# A minibinder for an Azospirillum ribbon-helix-helix protein

Let's begin with the surface our binder covers. It is a largely helical face of a ribbon-helix-helix domain-containing protein from Azospirillum, where hydrophobic side chains lie among glutamates and arginines, with a loop running alongside.

Here is the target: MQMRNIRVNGKRTSMKLMPVEWESLEEICTREHMTMSELVSKIDAERQDSDNLTGCVRVFALCYFRKAAGLSEPMPRHRAPETIAYAAE

And here is our starting minibinder, 63 residues long: MSKEEKKEFFEELKELVEEIAKSKGRKSKEARRLMALIIVYLEELKEDFPEAEYYIEYVKSLL

This is the structural model for those sequences.
Amino acid sequence: MQMRNIRVNGKRTSMKLMPVEWESLEEICTREHMTMSELVSKIDAERQDSDNLTGCVRVFALCYFRKAAGLSEPMPRHRAPETIAYAAE
Amino acid sequence: MSKEEKKEFFEELKELVEEIAKSKGRKSKEARRLMALIIVYLEELKEDFPEAEYYIEYVKSLL
Repeated sequence: MQMRNIRVNGKRTSMKLMPVEWESLEEICTREHMTMSELVSKIDAERQDSDNLTGCVRVFALCYFRKAAGLSEPMPRHRAPETIAYAAE
Repeated sequence: MSKEEKKEFFEELKELVEEIAKSKGRKSKEARRLMALIIVYLEELKEDFPEAEYYIEYVKSLL
């Protein structure tokens, strides 16, 4: 687990993820032309208030690469990827 | 995450592993990134669901 401090919608936020998860989010940032702060802020803005931000980020990363890989299988139904995926348009 | 939520997540990961195994695109950069994430989450779930070990080895064989 690796901790990073990220500014999320104007607030300093600490998130703890595995290194491979950080690498995956960095890949998304590159593809979408966003900073980590911008990406996580968009996820935070679209999540349900009762949802854990770190959990939302994890589900988002899974759904992003499932979609990018062209798979048809449904992902966990209660997370933000279909509402915020590829939001860098 | 509750045990019930972990079980549901585990079932979804198993389905995703089977979908990847059928995919002709599983060597793509995107599929490999997805598999790396799945392994991380299955390793976490192994504490509650020892059968996750089978799926971890299965995903590794697809890389």

Every structure and binding outcome here is computed rather than measured.

The binder's second helix lies across the target's L62 and F65, while its first helix runs past the target's R66 and L71. Each candidate adds mutations to the best design so far, which I'll call the working design, and only improvements are carried forward.

## The second helix and the hydrophobic patch

We start with L34F+L37V, which seems, in the prediction, to bind far less strongly than the starting design. The binder's L34 rests against target L62, F65 and R66, and its L37 against target E21, S24, A61 and L62. The candidate cannot be placed reliably, so we have no new contacts to inspect. A rigid ring beside a shorter, branched side chain may spoil the fit, but we can't separate their effects.

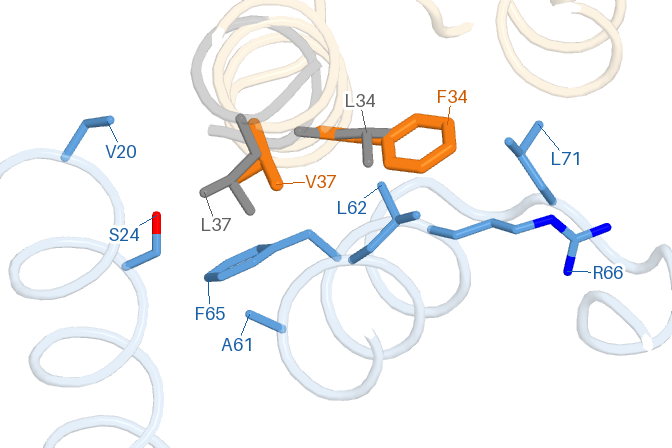
L34F+L37V near target A61, L62, F65 and R66, with old side chains gray, new ones orange and target residues blue. Throughout, dashed lines are the polar contacts of just the one model drawn; the text goes by what most predictions agree on, which may be fewer bonds.

Next is E30P+L34Y, and predicted binding moves upward. Proline, near the start of the second helix, gives up a salt bridge to target R31 but stays against target A68 and A69. Tyrosine keeps the leucine's partners and also reaches target L71. Broader packing or a stiffer helix start could explain the gain. Both mutations enter the working design.

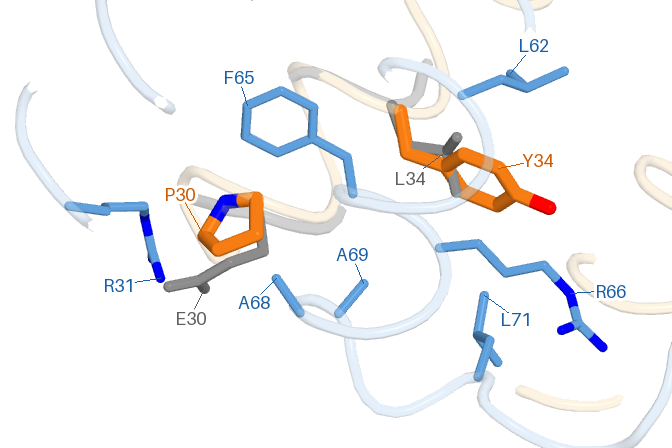
E30P+L34Y with target R31, L62, F65, A68, A69 and L71.

Y34Q is expected to leave the binder far less able to bind. Glutamine makes a hydrogen bond to the backbone of target L62 and still meets target F65 and R66, but the tyrosine's packing against target L62 and L71 is gone. Apparently a polar bond is poor compensation on this greasy patch, and we keep the tyrosine.

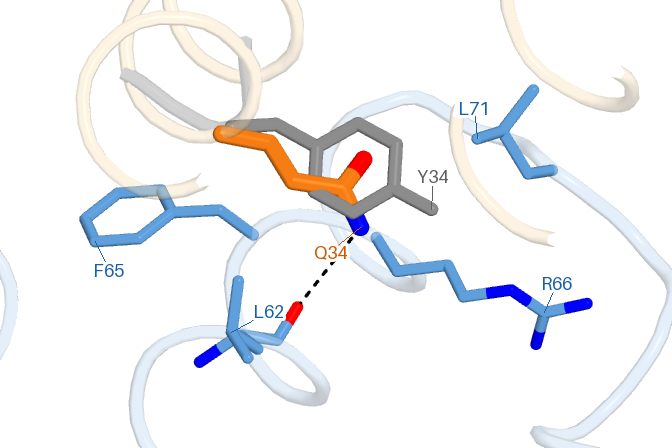
Y34Q among target L62, F65, R66 and L71.

## The loop and the acidic flank

Following E19M+K29A, the target is predicted to be bound worse than by the working design. The binder's E19 forms a salt bridge with target R66 and leans on target L71; methionine lies against the target loop at S72 and P74 instead. Alanine at 29 loses only a glancing contact with target E27. I suspect the missing salt bridge, though this pair can't establish that.

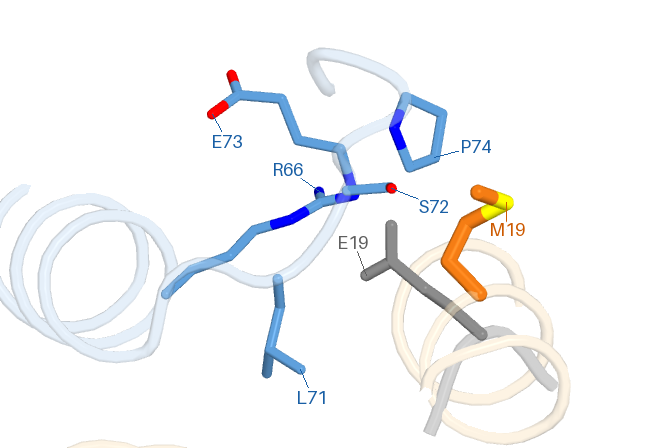
E19M with target R66, L71, S72 and P74.

K29Y+L37S appears to bind less strongly in the model. The new tyrosine settles against target E27, but serine keeps only target L62 from the leucine's broad footprint. Nearby, the binder's R33 loses its salt bridge to target E27, and its V40 and Y41 each lose some packing. Serine is plausibly too small and polar for this spot.

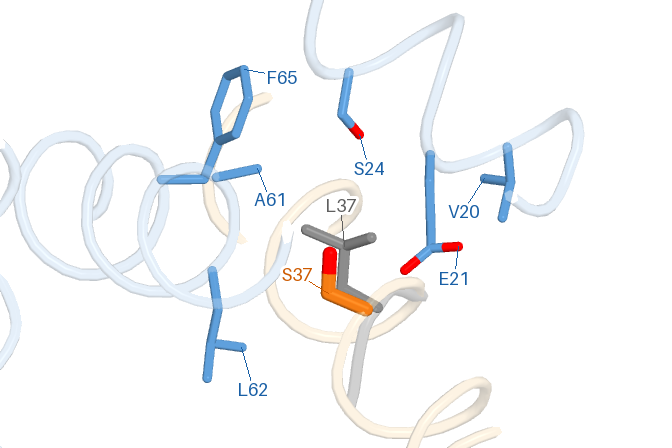
L37S facing target E21, S24, A61 and L62.

For E15Y, predicted binding shows no real movement. This first-helix glutamate touches target P76 and pairs with target R77, whereas tyrosine only grazes target R66 and P76. That salt bridge to the loop looks dispensable, but with nothing gained, the working design stays.

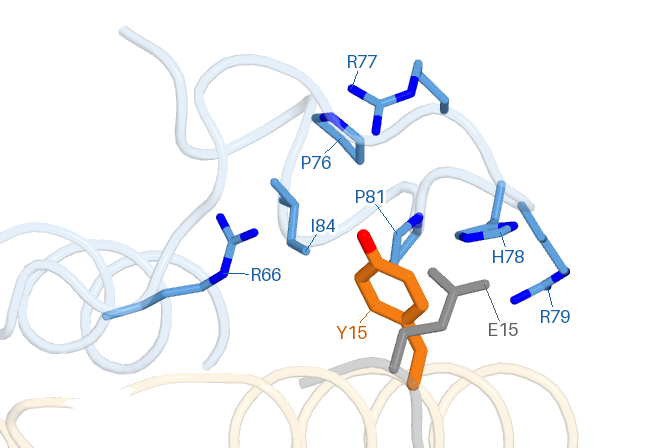
E15Y beside target R66, P76 and R77.

E19M+Y41A is predicted to make the binder less able to hold the target. Methionine again gives up target R66 and merely brushes target S72. The binder's Y41 lies against target M18, E21 and R58, hydrogen bonding to that glutamate, while alanine makes no lasting contact. Either loss could matter.

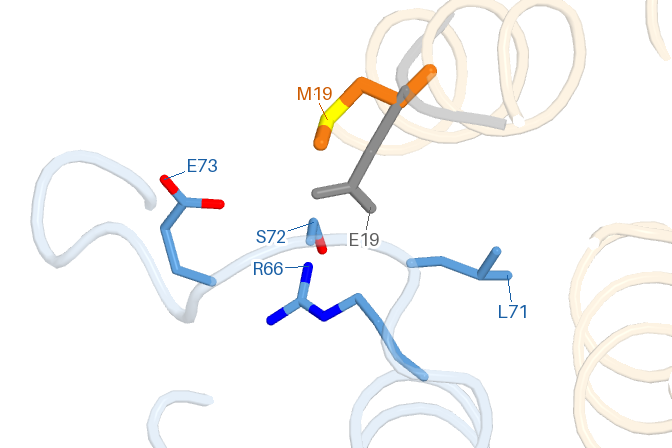
E19M near target R66, L71 and S72.

With E19R+I20T, we expect the target to be bound far worse. Arginine puts a positive charge where glutamate paired with target R66, and only skims target E73, P74 and P76. Binder position 20 hardly reaches target L71 with either side chain. Charge reversal is a reasonable suspect, although threonine may also unsettle the helix.

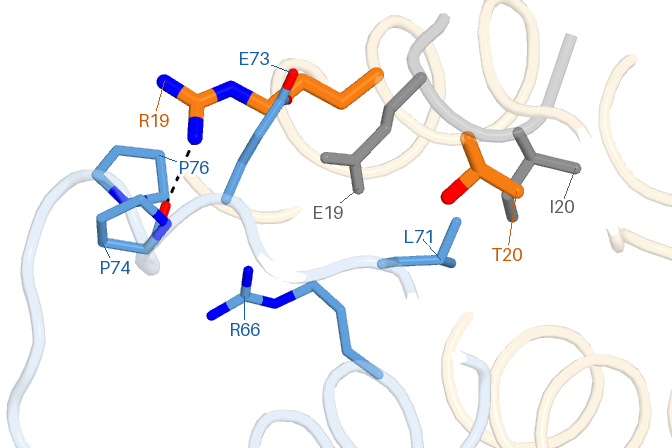
E19R+I20T with target R66, L71, E73, P74 and P76.

## Around the target's R66

E19M+Y34L seems, as modelled, to bind about as strongly as the working design. Methionine trades the salt bridge for contact with target E73, and leucine keeps target L62, F65 and R66 while releasing L71. Meanwhile the binder's L16 comes against target R66, which may compensate. Neither mutation is kept.

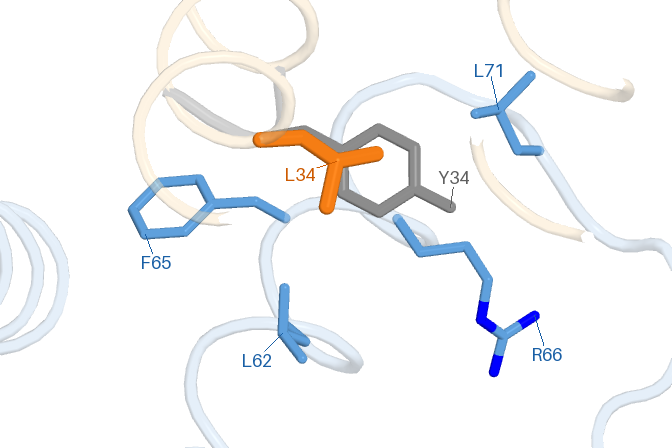
Y34L against target L62, F65, R66 and L71.

Now take E19M alone: predicted binding goes sharply downward. Methionine touches target P74 in place of R66 and L71, and the binder's E44 ends up near the like-charged target E21. This supports a role for an acid beside target R66. Notice, though, that all three pairs containing E19M fare better than E19M alone. Its cost depends on context, in a way the contacts don't fully explain.

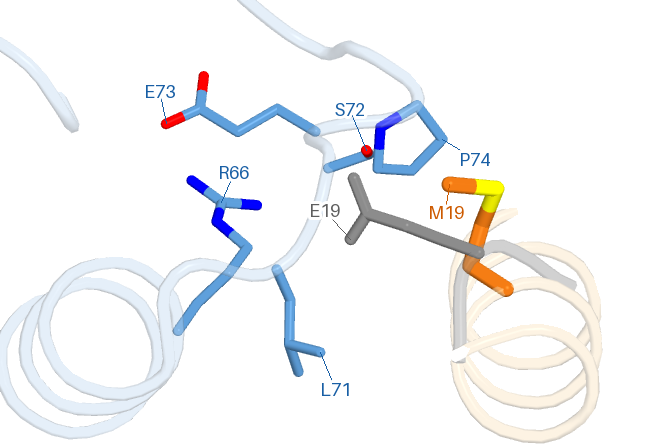
E19M alongside target R66, L71 and P74.

L16D is expected to leave the binder better able to bind. Leucine on the first helix contacts target L62 and M75; aspartate instead forms a salt bridge with target R66 and rests against target L71. The binder's E19 gives up its own bridge to that arginine, and its Y41 loses the hydrogen bond to target E21. My inference is that position 16 offers a better place from which to pair with the arginine. L16D joins the working design.

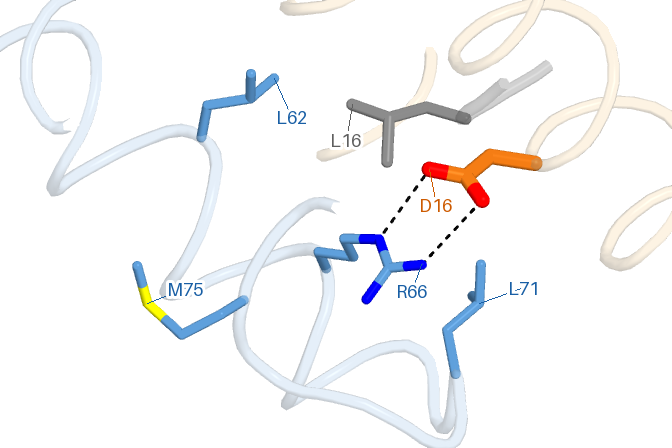
L16D with target L62, R66, L71 and M75.

After E12D+D16L, the target is predicted to be held less well. The shorter acid at 12 shifts from target P76 to R77, and leucine at 16 returns to target L62, surrendering its salt bridge. The binder's E19 pairs with target R66 again, apparently without making up the difference. That fits the previous result, although E12D may contribute.

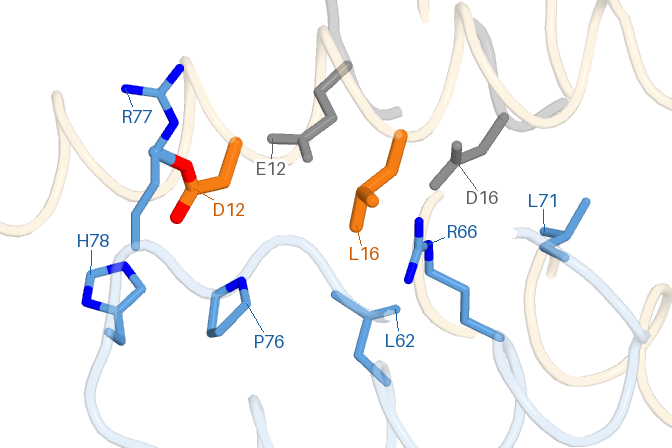
E12D+D16L near target L62, R66, P76 and R77.

## The helical face and its rim

L37Y+V40Y looks, in the model, to bind far less strongly. Tyrosine at 37 has the same target partners as leucine, while at 40 the contact moves from target E21 to M18 and V20. The binder's Y41 regains its hydrogen bond to target E21 but leaves target R58. Two large rings may crowd this face, though the contacts alone don't explain so large a drop.

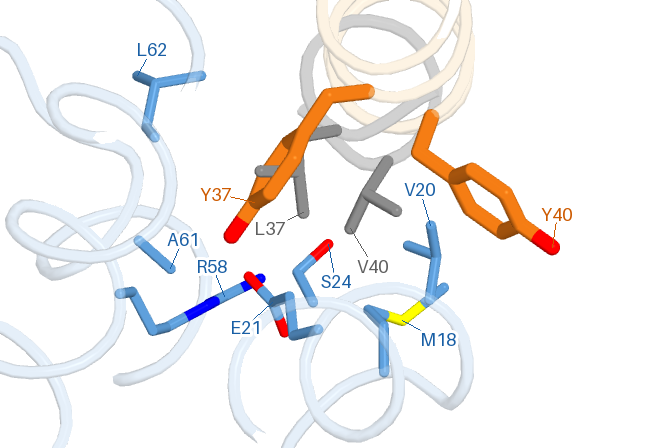
L37Y+V40Y facing target M18, V20, E21, S24 and L62.

For E8A, predicted binding stays about level. The first-helix glutamate only brushes target R77 and H78, and alanine sits against target R79. The binder's M1 and E12 also pick up loop contacts, with no evident benefit, so we leave the working design alone.

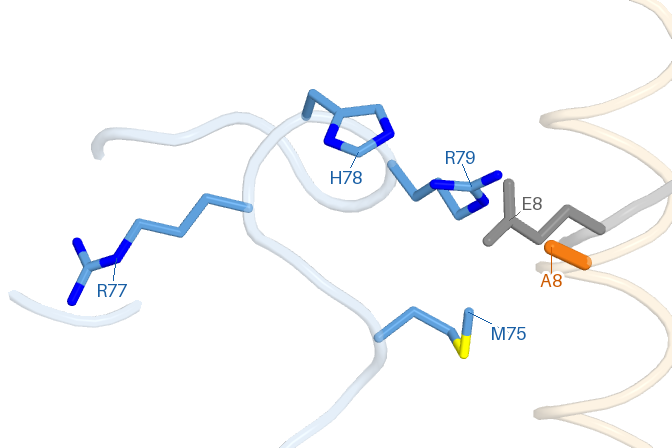
E8A beside target R77, H78 and R79.

Y34L, now by itself, is predicted to leave the binder far less able to bind. Leucine still meets target L62, F65 and R66, and even adds L71, so its own contacts don't explain the fall. The binder's D16 does lose touch with target L71. Perhaps tyrosine supports the arrangement around that aspartate, which was absent when Y34L was tolerated alongside E19M.

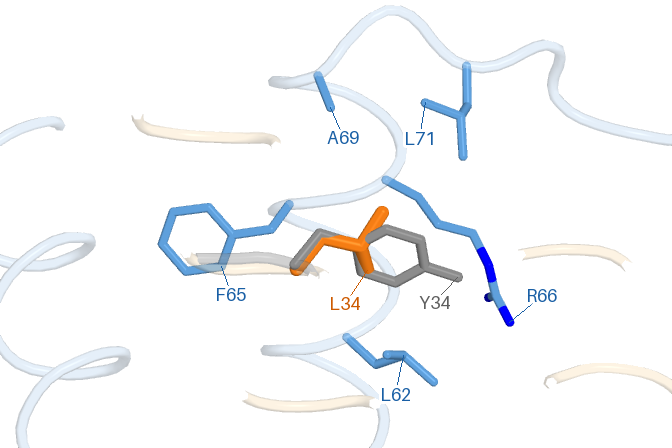
Y34L with target L62, F65, R66, A69 and L71.

Following P30L+E44F, expected binding is far worse. Leucine extends the proline's contact with target A68 to R31 and F65. Further along the second helix, phenylalanine exchanges a salt bridge with target R58 for contact with target I84 and A88. The added hydrophobic contact apparently can't replace the charge pair, the proline's rigidity, or both.

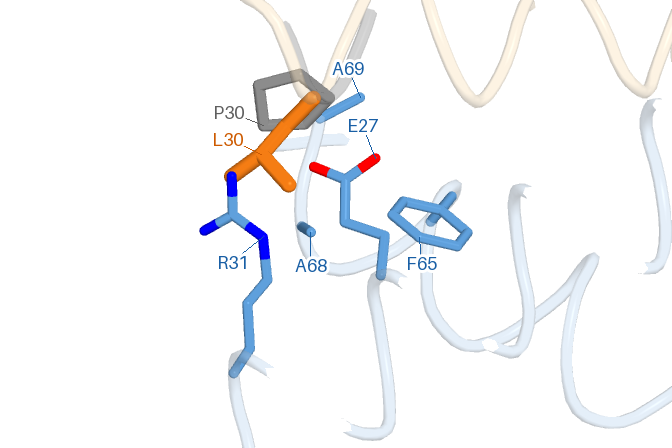
P30L near target R31, F65 and A68.

Y34W+V40Y seems to bind far more weakly in the prediction. Tryptophan reaches target L71 but loses L62, and tyrosine at 40 adds target M18 to the existing contact with E21. The binder's Y41 also leaves target L62, and its D16 leaves target L71. The extra bulk may lift the binder off the patch, but we can't assign that to either ring.

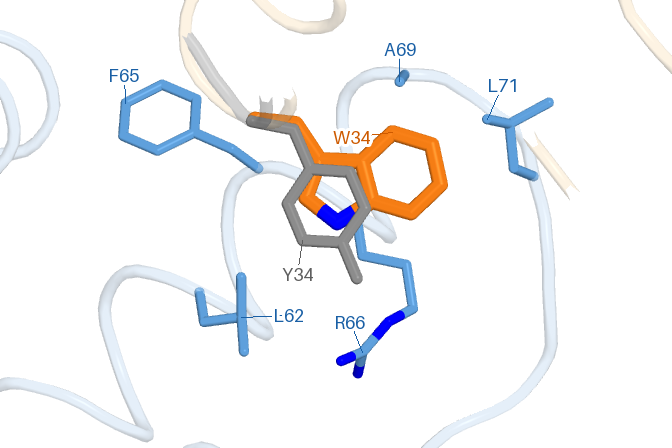
Y34W among target L62, F65, R66 and L71.

With I38P+Y41N, predicted binding heads steeply downward. The binder's I38 only grazes target L62, while its Y41 lies against target R58 and L62. No trustworthy placement emerges for this candidate. Proline in mid-helix removes a backbone hydrogen bond and may bend the binding face, while asparagine lacks the tyrosine's broad ring.

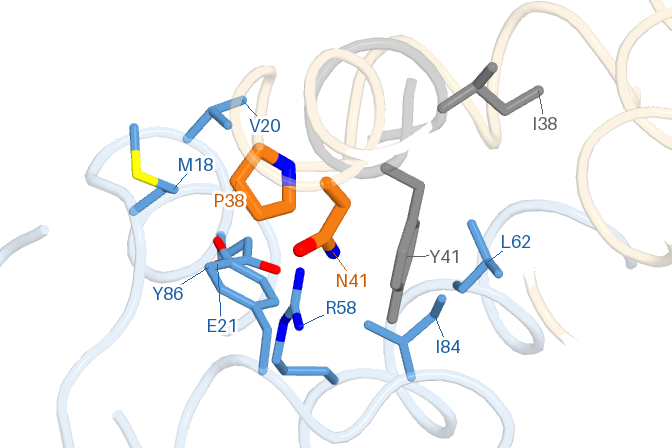
I38P+Y41N laid onto the earlier design's pose, near target E21, R58 and L62.

R33K is expected to leave the binder about as able to bind as before. Arginine forms salt bridges with target E23 and E27 and rests on target F65; lysine keeps only F65, which the binder's L37 now also touches. Those bridges appear replaceable, at least with the positive charge retained. We keep the arginine.

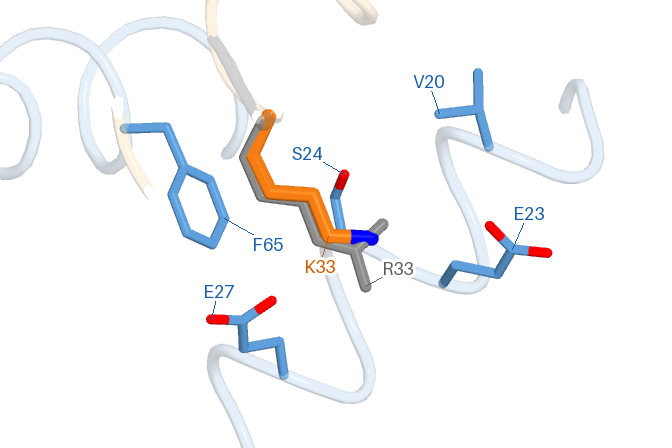
R33K with target E23, E27 and F65.

## What this surface asks of a binder

The best design overall carries L16D+E30P+L34Y and is predicted to bind far better than the starting design, with a confidently modelled interface.

Here is its sequence: MSKEEKKEFFEELKEDVEEIAKSKGRKSKPARRYMALIIVYLEELKEDFPEAEYYIEYVKSLL

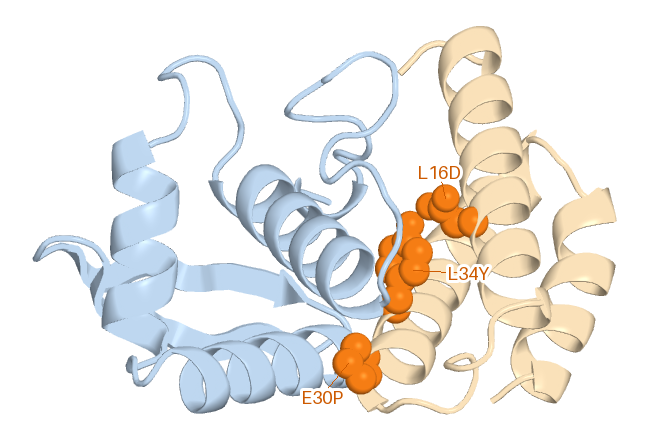
The final complex, with the target pale blue, the binder pale orange and the side chains of L16D+E30P+L34Y as orange spheres.

So what should you take away? The predictions favor a second helix that covers the target's L62 and F65 with well-fitted side chains: tyrosine at 34, leucine at 37 and tyrosine at 41. Position 34 has the most direct evidence, since glutamine and leucine each fare far worse as single mutations. Positions 37 and 41 change only in pairs, as do proline 30, valine 40 and the glutamate at 44 that meets target R58, so the case for keeping them is less certain.

On the first helix, the predictions favor an acid facing the target's R66, best supplied here by aspartate at 16. There seems to be more freedom at binder positions 8, 15 and 33.

They generally disfavor removing the acid that pairs with target R66, shrinking the side chains at 37 or 41, adding bulky rings together along the second helix, or putting proline in its middle. What they favor is a snug fit over the hydrophobic patch, with a well-placed negative charge beside it.